# Fitting a nanobody to an acyl carrier protein

How does a binder cover exposed methionine and phenylalanine side chains while satisfying the acids, hydroxyls and backbone groups between them? Oily groups gain from leaving water, but polar ones need new partners when buried. This site on a Streptomyces acyl carrier protein poses both problems.

Target sequence: MSTQWDDRFEQVLRRNLPDLPAEDALLPEADLMDLGLDSMGMISLLMDLETEYGVRIPESELTFEAFASVAGLWAVVGSVTSAA

Starting nanobody: EVQLVESGGGLVQPGGSLRLSCAASGRVFIIDNIGWFRQAPGQEREFVALIYLWKPRTDYSDSAKGRFTISRDNAKNTVYLQMNSLKPEDTGVYFCAARLVGDEEYDYWGQGTQVTVSS

This is the structural model for those sequences.
Amino acid sequence: MSTQWDDRFEQVLRRNLPDLPAEDALLPEADLMDLGLDSMGMISLLMDLETEYGVRIPESELTFEAFASVAGLWAVVGSVTSAA
Amino acid sequence: EVQLVESGGGLVQPGGSLRLSCAASGRVFIIDNIGWFRQAPGQEREFVALIYLWKPRTDYSDSAKGRFTISRDNAKNTVYLQMNSLKPEDTGVYFCAARLVGDEEYDYWGQGTQVTVSS
Repeated sequence: MSTQWDDRFEQVLRRNLPDLPAEDALLPEADLMDLGLDSMGMISLLMDLETEYGVRIPESELTFEAFASVAGLWAVVGSVTSAA
Repeated sequence: EVQLVESGGGLVQPGGSLRLSCAASGRVFIIDNIGWFRQAPGQEREFVALIYLWKPRTDYSDSAKGRFTISRDNAKNTVYLQMNSLKPEDTGVYFCAARLVGDEEYDYWGQGTQVTVSS
């Protein structure tokens, strides 16, 4: 299993993506809506990420496409955690 | 908690052009698409155009096809409606609205911008 992100990120994503089969890889270009993410799920996922990493993601990082792909969301998390 | 603000309306002669803007703020990442709607006095609100924010897809009403173009600037969280070849029947208040991912109806609406096409 090769990932661009750490295990914490993967576990948070999987518990928030009800349509991702356990045996399937979480792909960087995956469309999160196709994996079952709706508006409430996006808010929950954001809150879970903030809790897991002990950060607050600023509104400036949360653009229209912030949740468009797994890689994009990981980049947002990385931008706020690297400053710590 | 999404807020939408329209701008760019005005008075224009038939055949003229206007560009409307819809600036989105708040939790904009939860938006599935932004649509433009219009309402003339005494009429029901009607669909004009929409743009999906997560995929390269736009849809237009029959009256808008060929004359109007919907687009976006993700850096500014803004959606545009370029309106060309305007006709008196395009007159009305233009609203932008956001439908959230997973919802069936438009949840957030702007306050509207007036477009008047008259000689």

All structures and effects described here come from computation, not laboratory measurement. Numbering is sequential along each chain and follows no antibody scheme.

At the start, the nanobody's CDR1 loop lays F29 against target M42, L46, L62 and F67. CDR2 puts L53 on target F64, and CDR3 joins the backbone of V101 to that of target S39 by a hydrogen bond. All mutations are in the nanobody.

## The loops around target M33 and M42

What does D32E do in CDR1? It is predicted to strengthen binding and becomes the running best. D32 only grazes target M33, whereas glutamate packs against it, probably because it reaches one methylene further with the same charge. Nanobody W54 also gains a hydrogen bond to the backbone of target F64.

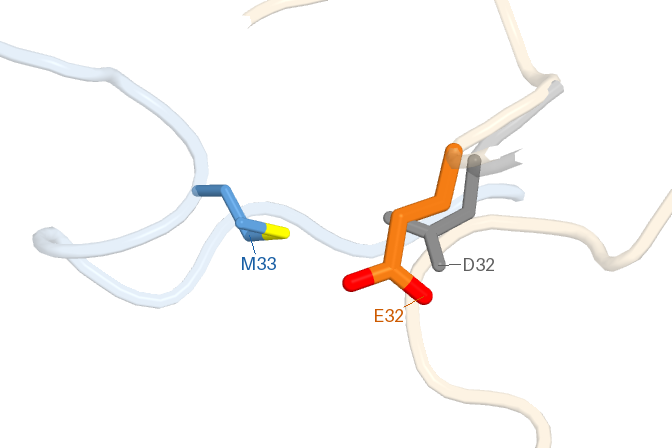
D32E beside target M33, with the old side chain gray, the new one orange and target residues blue. Only one of the repeated predictions is pictured each time, with dashes for its possible hydrogen bonds; the text follows the consensus of the predictions, so the two can differ.

How does G26N+F29T+I30N fare? The calculation strongly disfavors it and finds no reliable binding arrangement. In the running best, G26 skims target E59, F29 covers the hydrophobic patch, and I30 rests on target S39 and M42. Polar replacements plausibly strip CDR1 of needed oily surface, though no mutation is isolated.

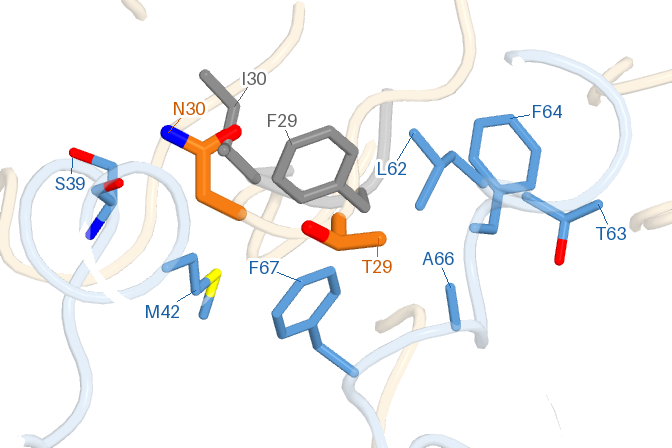
F29T+I30N on the earlier design's pose, near target S39, M42, L62 and F67.

What about K55E+V101P? The predicted effect is strongly negative, with no dependable pose. K55 in CDR2 only brushes target D31 and M33, but V101 packs against target M33, D38 and M42 besides making its backbone bond. Proline lacks an amide hydrogen and may distort that pairing, while E55 could repel target D31.

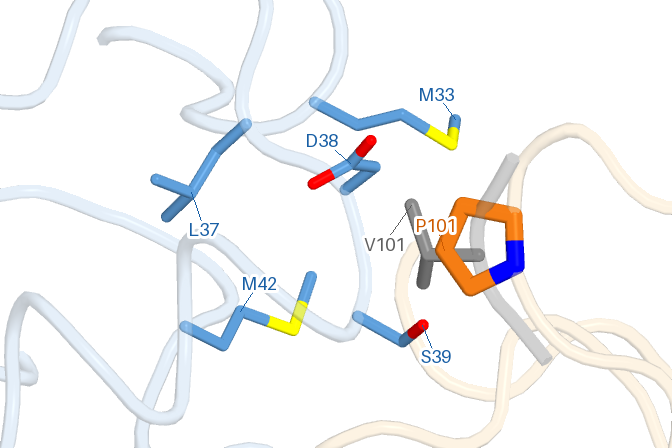
V101P on the earlier design's pose, with target M33, D38, S39 and M42.

Does G26D alone matter? It is predicted to weaken binding. Glycine's faint contact with target E59 gives way to no steady contact. Packing also disappears between nanobody A24, V28 and E32 and target F64, T63 and M33, respectively. Charge repulsion or the loss of glycine's flexibility may shift CDR1.

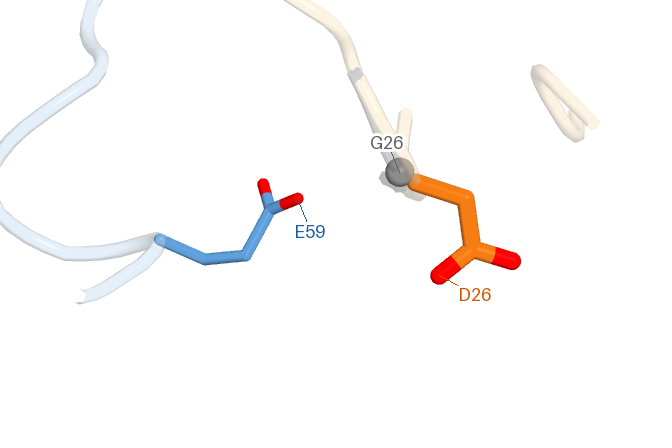
G26D with target E59.

What follows from V28I+L53F+V101P? Binding is predicted to diminish sharply, and the complex cannot be placed with confidence. Beforehand, V28 lies on target T63 and F64, and L53 on F64. The recurrence of V101P makes a disturbed CDR3 backbone a suspect, but crowding around target F64 is also possible.

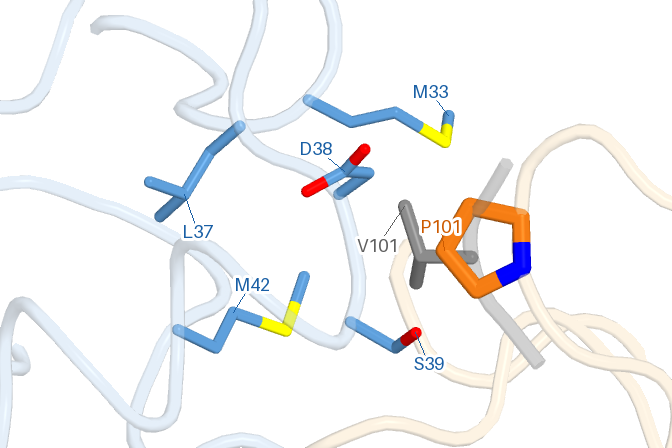
V101P overlaid on the earlier pose, beside target L37, D38 and S39.

## The helix bearing target S39 and I43

Where does G26Y+I30R+L53V lead? This candidate is heavily disfavored by the calculation and yields no trustworthy structure. Arginine may fit poorly where I30 meets target S39 and M42. Meanwhile tyrosine adds bulk near target E59, and valine shortens the reach toward target F64.

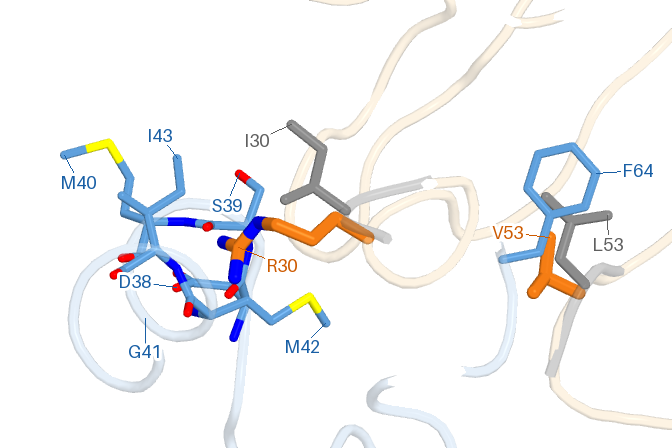
I30R+L53V on the earlier pose, with target S39, M42, I43 and F64.

How does R27S+L100V+V101M compare? It is predicted to weaken binding greatly. R27 leans on target I43, whereas serine merely grazes target E59. V100 still meets target S39, and M101 keeps valine's contacts while adding packing on that serine. Nanobody W54, however, loses its hydrogen bond to target F64, so the cost may lie outside CDR3.

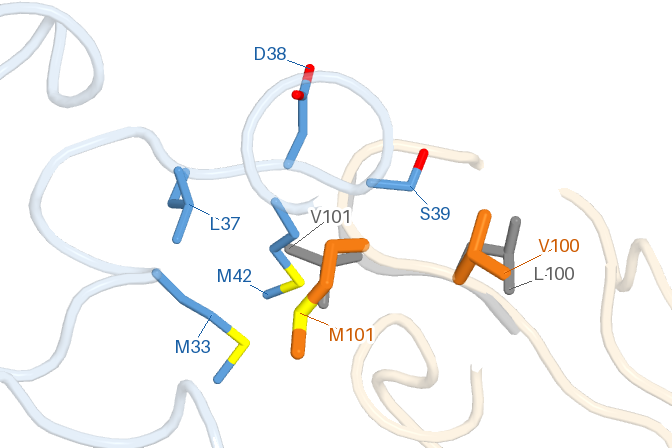
L100V+V101M among target M33, D38, S39 and M42.

What happens with F29Y+L53I? The predicted effect is negative. Tyrosine keeps target L46, L62 and F67 but loses M42, perhaps because its hydroxyl suits the oily patch poorly. I53 still touches target F64. Nanobody N77 and V101 gain hydrogen bonds, but framework R72 and N74 lose their salt bridge and hydrogen bond to target E65.

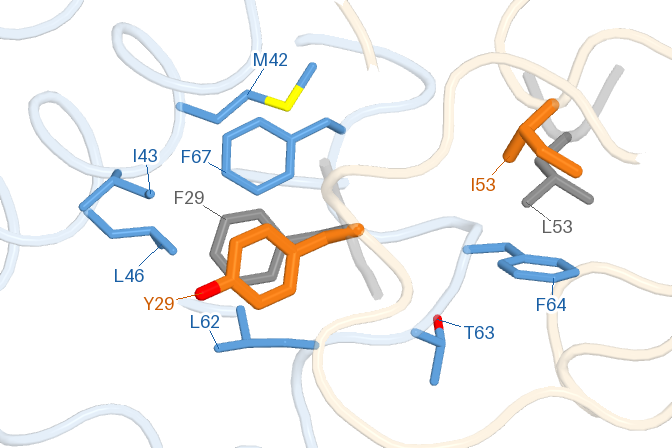
F29Y+L53I with target M42, L46, L62, F64 and F67.

And R27V+I30L+V101I? The calculation disfavors it by a wide margin, leaving the pose unresolved. The original residues all touch the target helix: R27 at I43, and I30 and V101 at S39 and M42. Every replacement is hydrophobic, which suggests that reach and shape matter as well as oiliness.

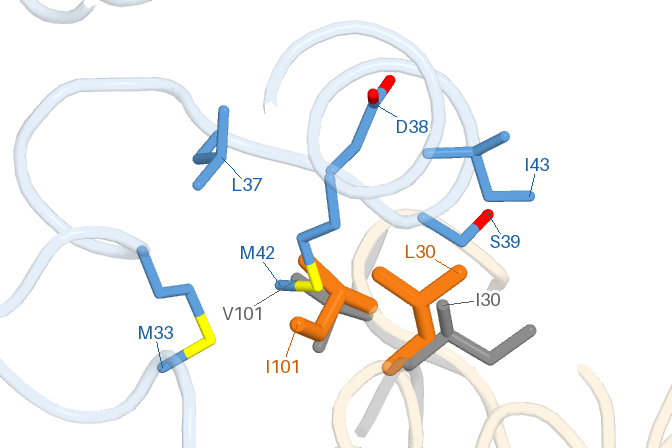
I30L+V101I on the earlier pose, near target M33, S39, M42 and I43.

What comes of G26A+I30P+L100I? Predicted binding diminishes greatly, and no credible pose emerges. Both I30 and L100 previously rest on target S39. Alanine and proline restrict the CDR1 backbone, while isoleucine moves a branch nearer the CDR3 backbone; any of these could spoil the fit.

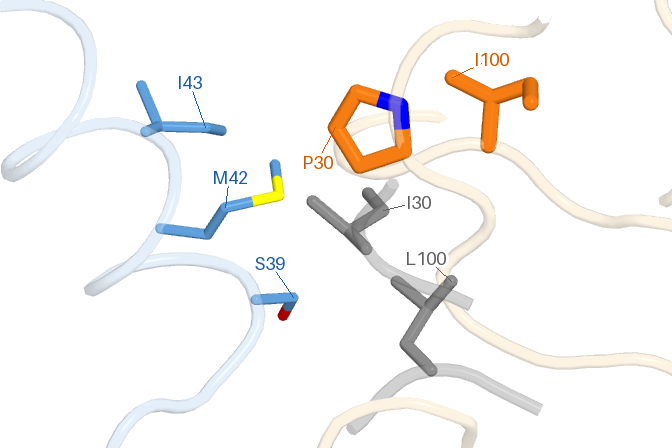
I30P+L100I beside target S39, M42 and I43.

What is the effect of I30T+W54R? The pair is predicted to boost binding and joins D32E in the running best. T30 keeps target S39 and trades M42 for I43, which nanobody F29 now also reaches. R54 gives up target M42 and F67 but retains M33, A68 and the bond to F64's backbone. Nanobody N77 gains a bond to that backbone too, while E32 leaves target M33. Polar side chains may suit these edges of the patch, though neither mutation can claim the credit alone.

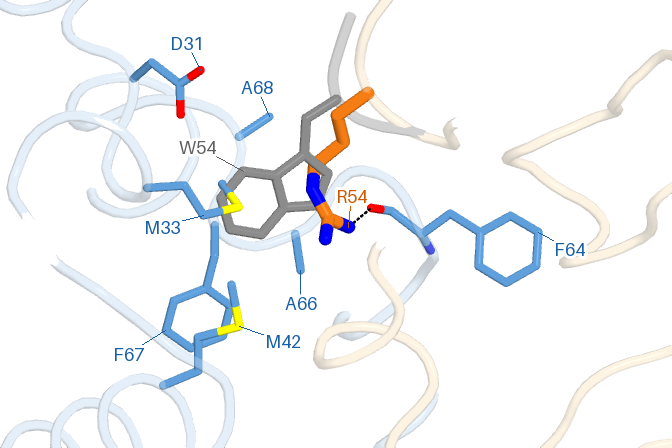
W54R with target M33, M42, F64, F67 and A68.

## CDR2 and the loop around target F64

How is L53F+R57D+D103G judged? Its predicted effect is strongly negative. Phenylalanine meets target F64 as leucine does, and positions 57 in CDR2 and 103 in CDR3 have no stable target contact before or after. Nanobody R54 loses its bond to target F64, hinting at a shifted loop, but the contacts scarcely explain so large a drop.

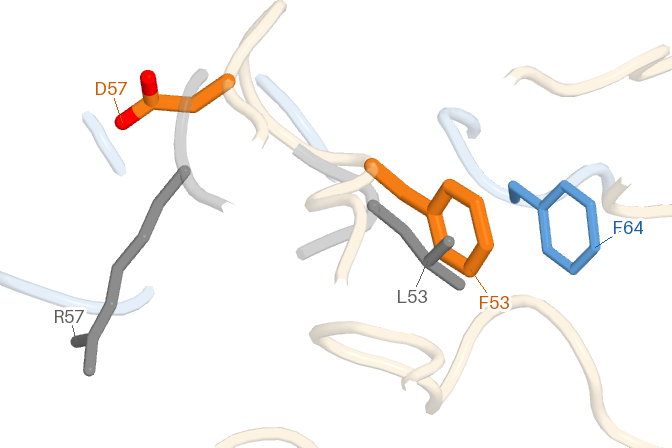
L53F+R57D with target F64.

What if the arginine moves over, in L53R+R54M? Binding is predicted to weaken. R53 keeps the packing on target F64 and bonds to the backbones of target F64 and A66. M54 touches target M33, F67 and A68 but lacks arginine's hydrogen bond. The contacts look reasonable; burying a charge at position 53 may be a hidden cost.

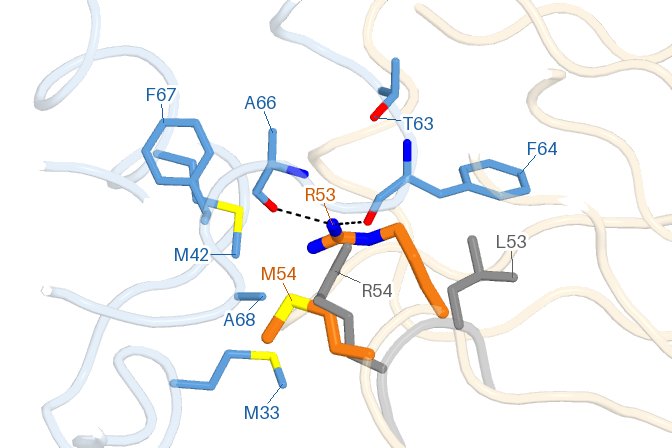
L53R+R54M near target M33, F64, A66, F67 and A68.

How does N33P+L53F+E104R turn out? It is favored by the calculation, and all three mutations enter the running best. F53 stays on target F64, while positions 33 in CDR1 and 104 in CDR3 remain without steady target contacts. Nanobody R54 adds packing on target E65 and a bond to A66's backbone, although nanobody N77 loses its contacts. Since L53F also appears in disfavored candidates, its company seems to matter: proline might shape CDR1, and arginine might complement the acidic target.

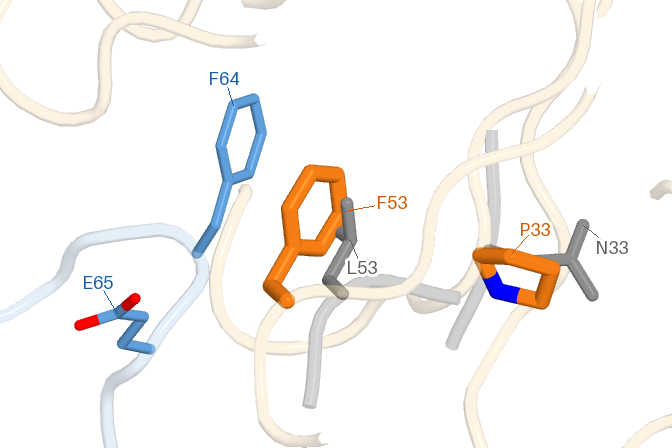
N33P+L53F with target F64 and E65.

What does T30V+F53H+R54Y bring? It is predicted to diminish binding substantially. V30 and H53 keep their predecessors' partners. Y54 spreads over target M33, M42, F64, F67 and A68, but arginine's backbone bonds vanish, as does some packing by nanobody A24, V28 and F29. Gains such as a salt bridge from nanobody K55 to target D34 apparently cannot compensate.

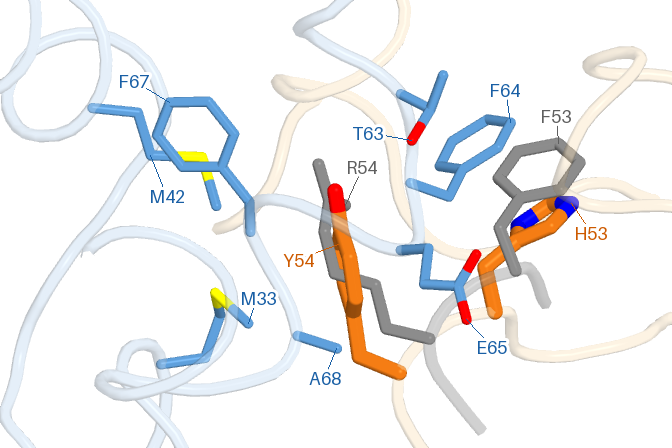
F53H+R54Y among target M33, M42, F64, F67 and A68.

What of F53M+R54W? The calculation strongly disfavors it and settles on no reliable complex. The mutations remove the ring facing target F64 and the arginine that bonds to the backbones of target F64 and A66. Tryptophan is accommodated in the starting design, so any misfit probably depends on its new neighbors.

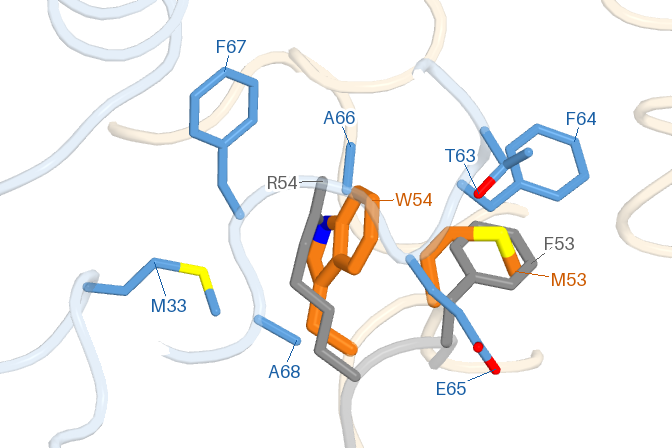
F53M+R54W on the earlier pose, beside target M33, F64, E65 and A66.

Which way does T30L+F53V go? Predicted binding weakens greatly. L30 adds target M42 to threonine's partners, V53 still touches target F64, and nanobody N77 regains its contacts. However, nanobody R27 and F29 leave target I43, and R54 leaves target E65. A larger residue at 30 and a smaller one at 53 may seat the loops differently.

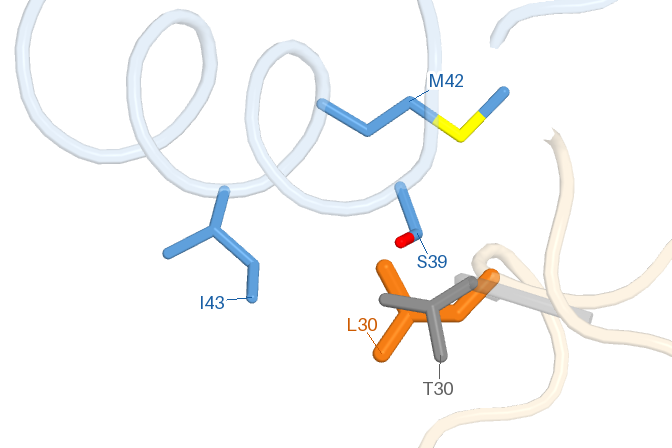
T30L with target S39, M42 and I43.

## The whole interface

The best design overall is I30T+D32E+N33P+L53F+W54R+E104R. It is predicted to bind far more strongly than the start, and its interface is modelled with confidence.

Final sequence: EVQLVESGGGLVQPGGSLRLSCAASGRVFTIEPIGWFRQAPGQEREFVALIYFRKPRTDYSDSAKGRFTISRDNAKNTVYLQMNSLKPEDTGVYFCAARLVGDREYDYWGQGTQVTVSS

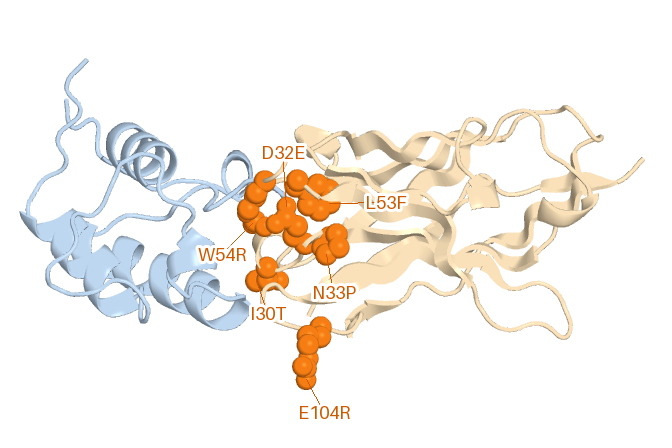
The final complex, with the target pale blue, the nanobody pale orange and side chains that differ from the start as orange spheres.

What does this target want from a binder? The predictions favor a hydrophobic center with polar edges. Nanobody F29 covers target M42, I43, L46, L62 and F67, while nanobody A24, V28, I34, F53 and V79 surround target F64. At the edges, the favored design has a long R27 and a small T30 against the helix, R54 donating hydrogen bonds to the target backbone, and framework R72 and N74 pairing with target E65. In CDR3, L100 and a compact V101 hold target S39, the latter through its backbone.

The predictions argue against aspartate at nanobody position 26. They also disfavor candidates that put proline at 30 or 101, make 29 more polar, shorten 27 or 53, or replace R54 once it is present. Those warnings come from combined mutations, so each is less certain as a rule for a single position.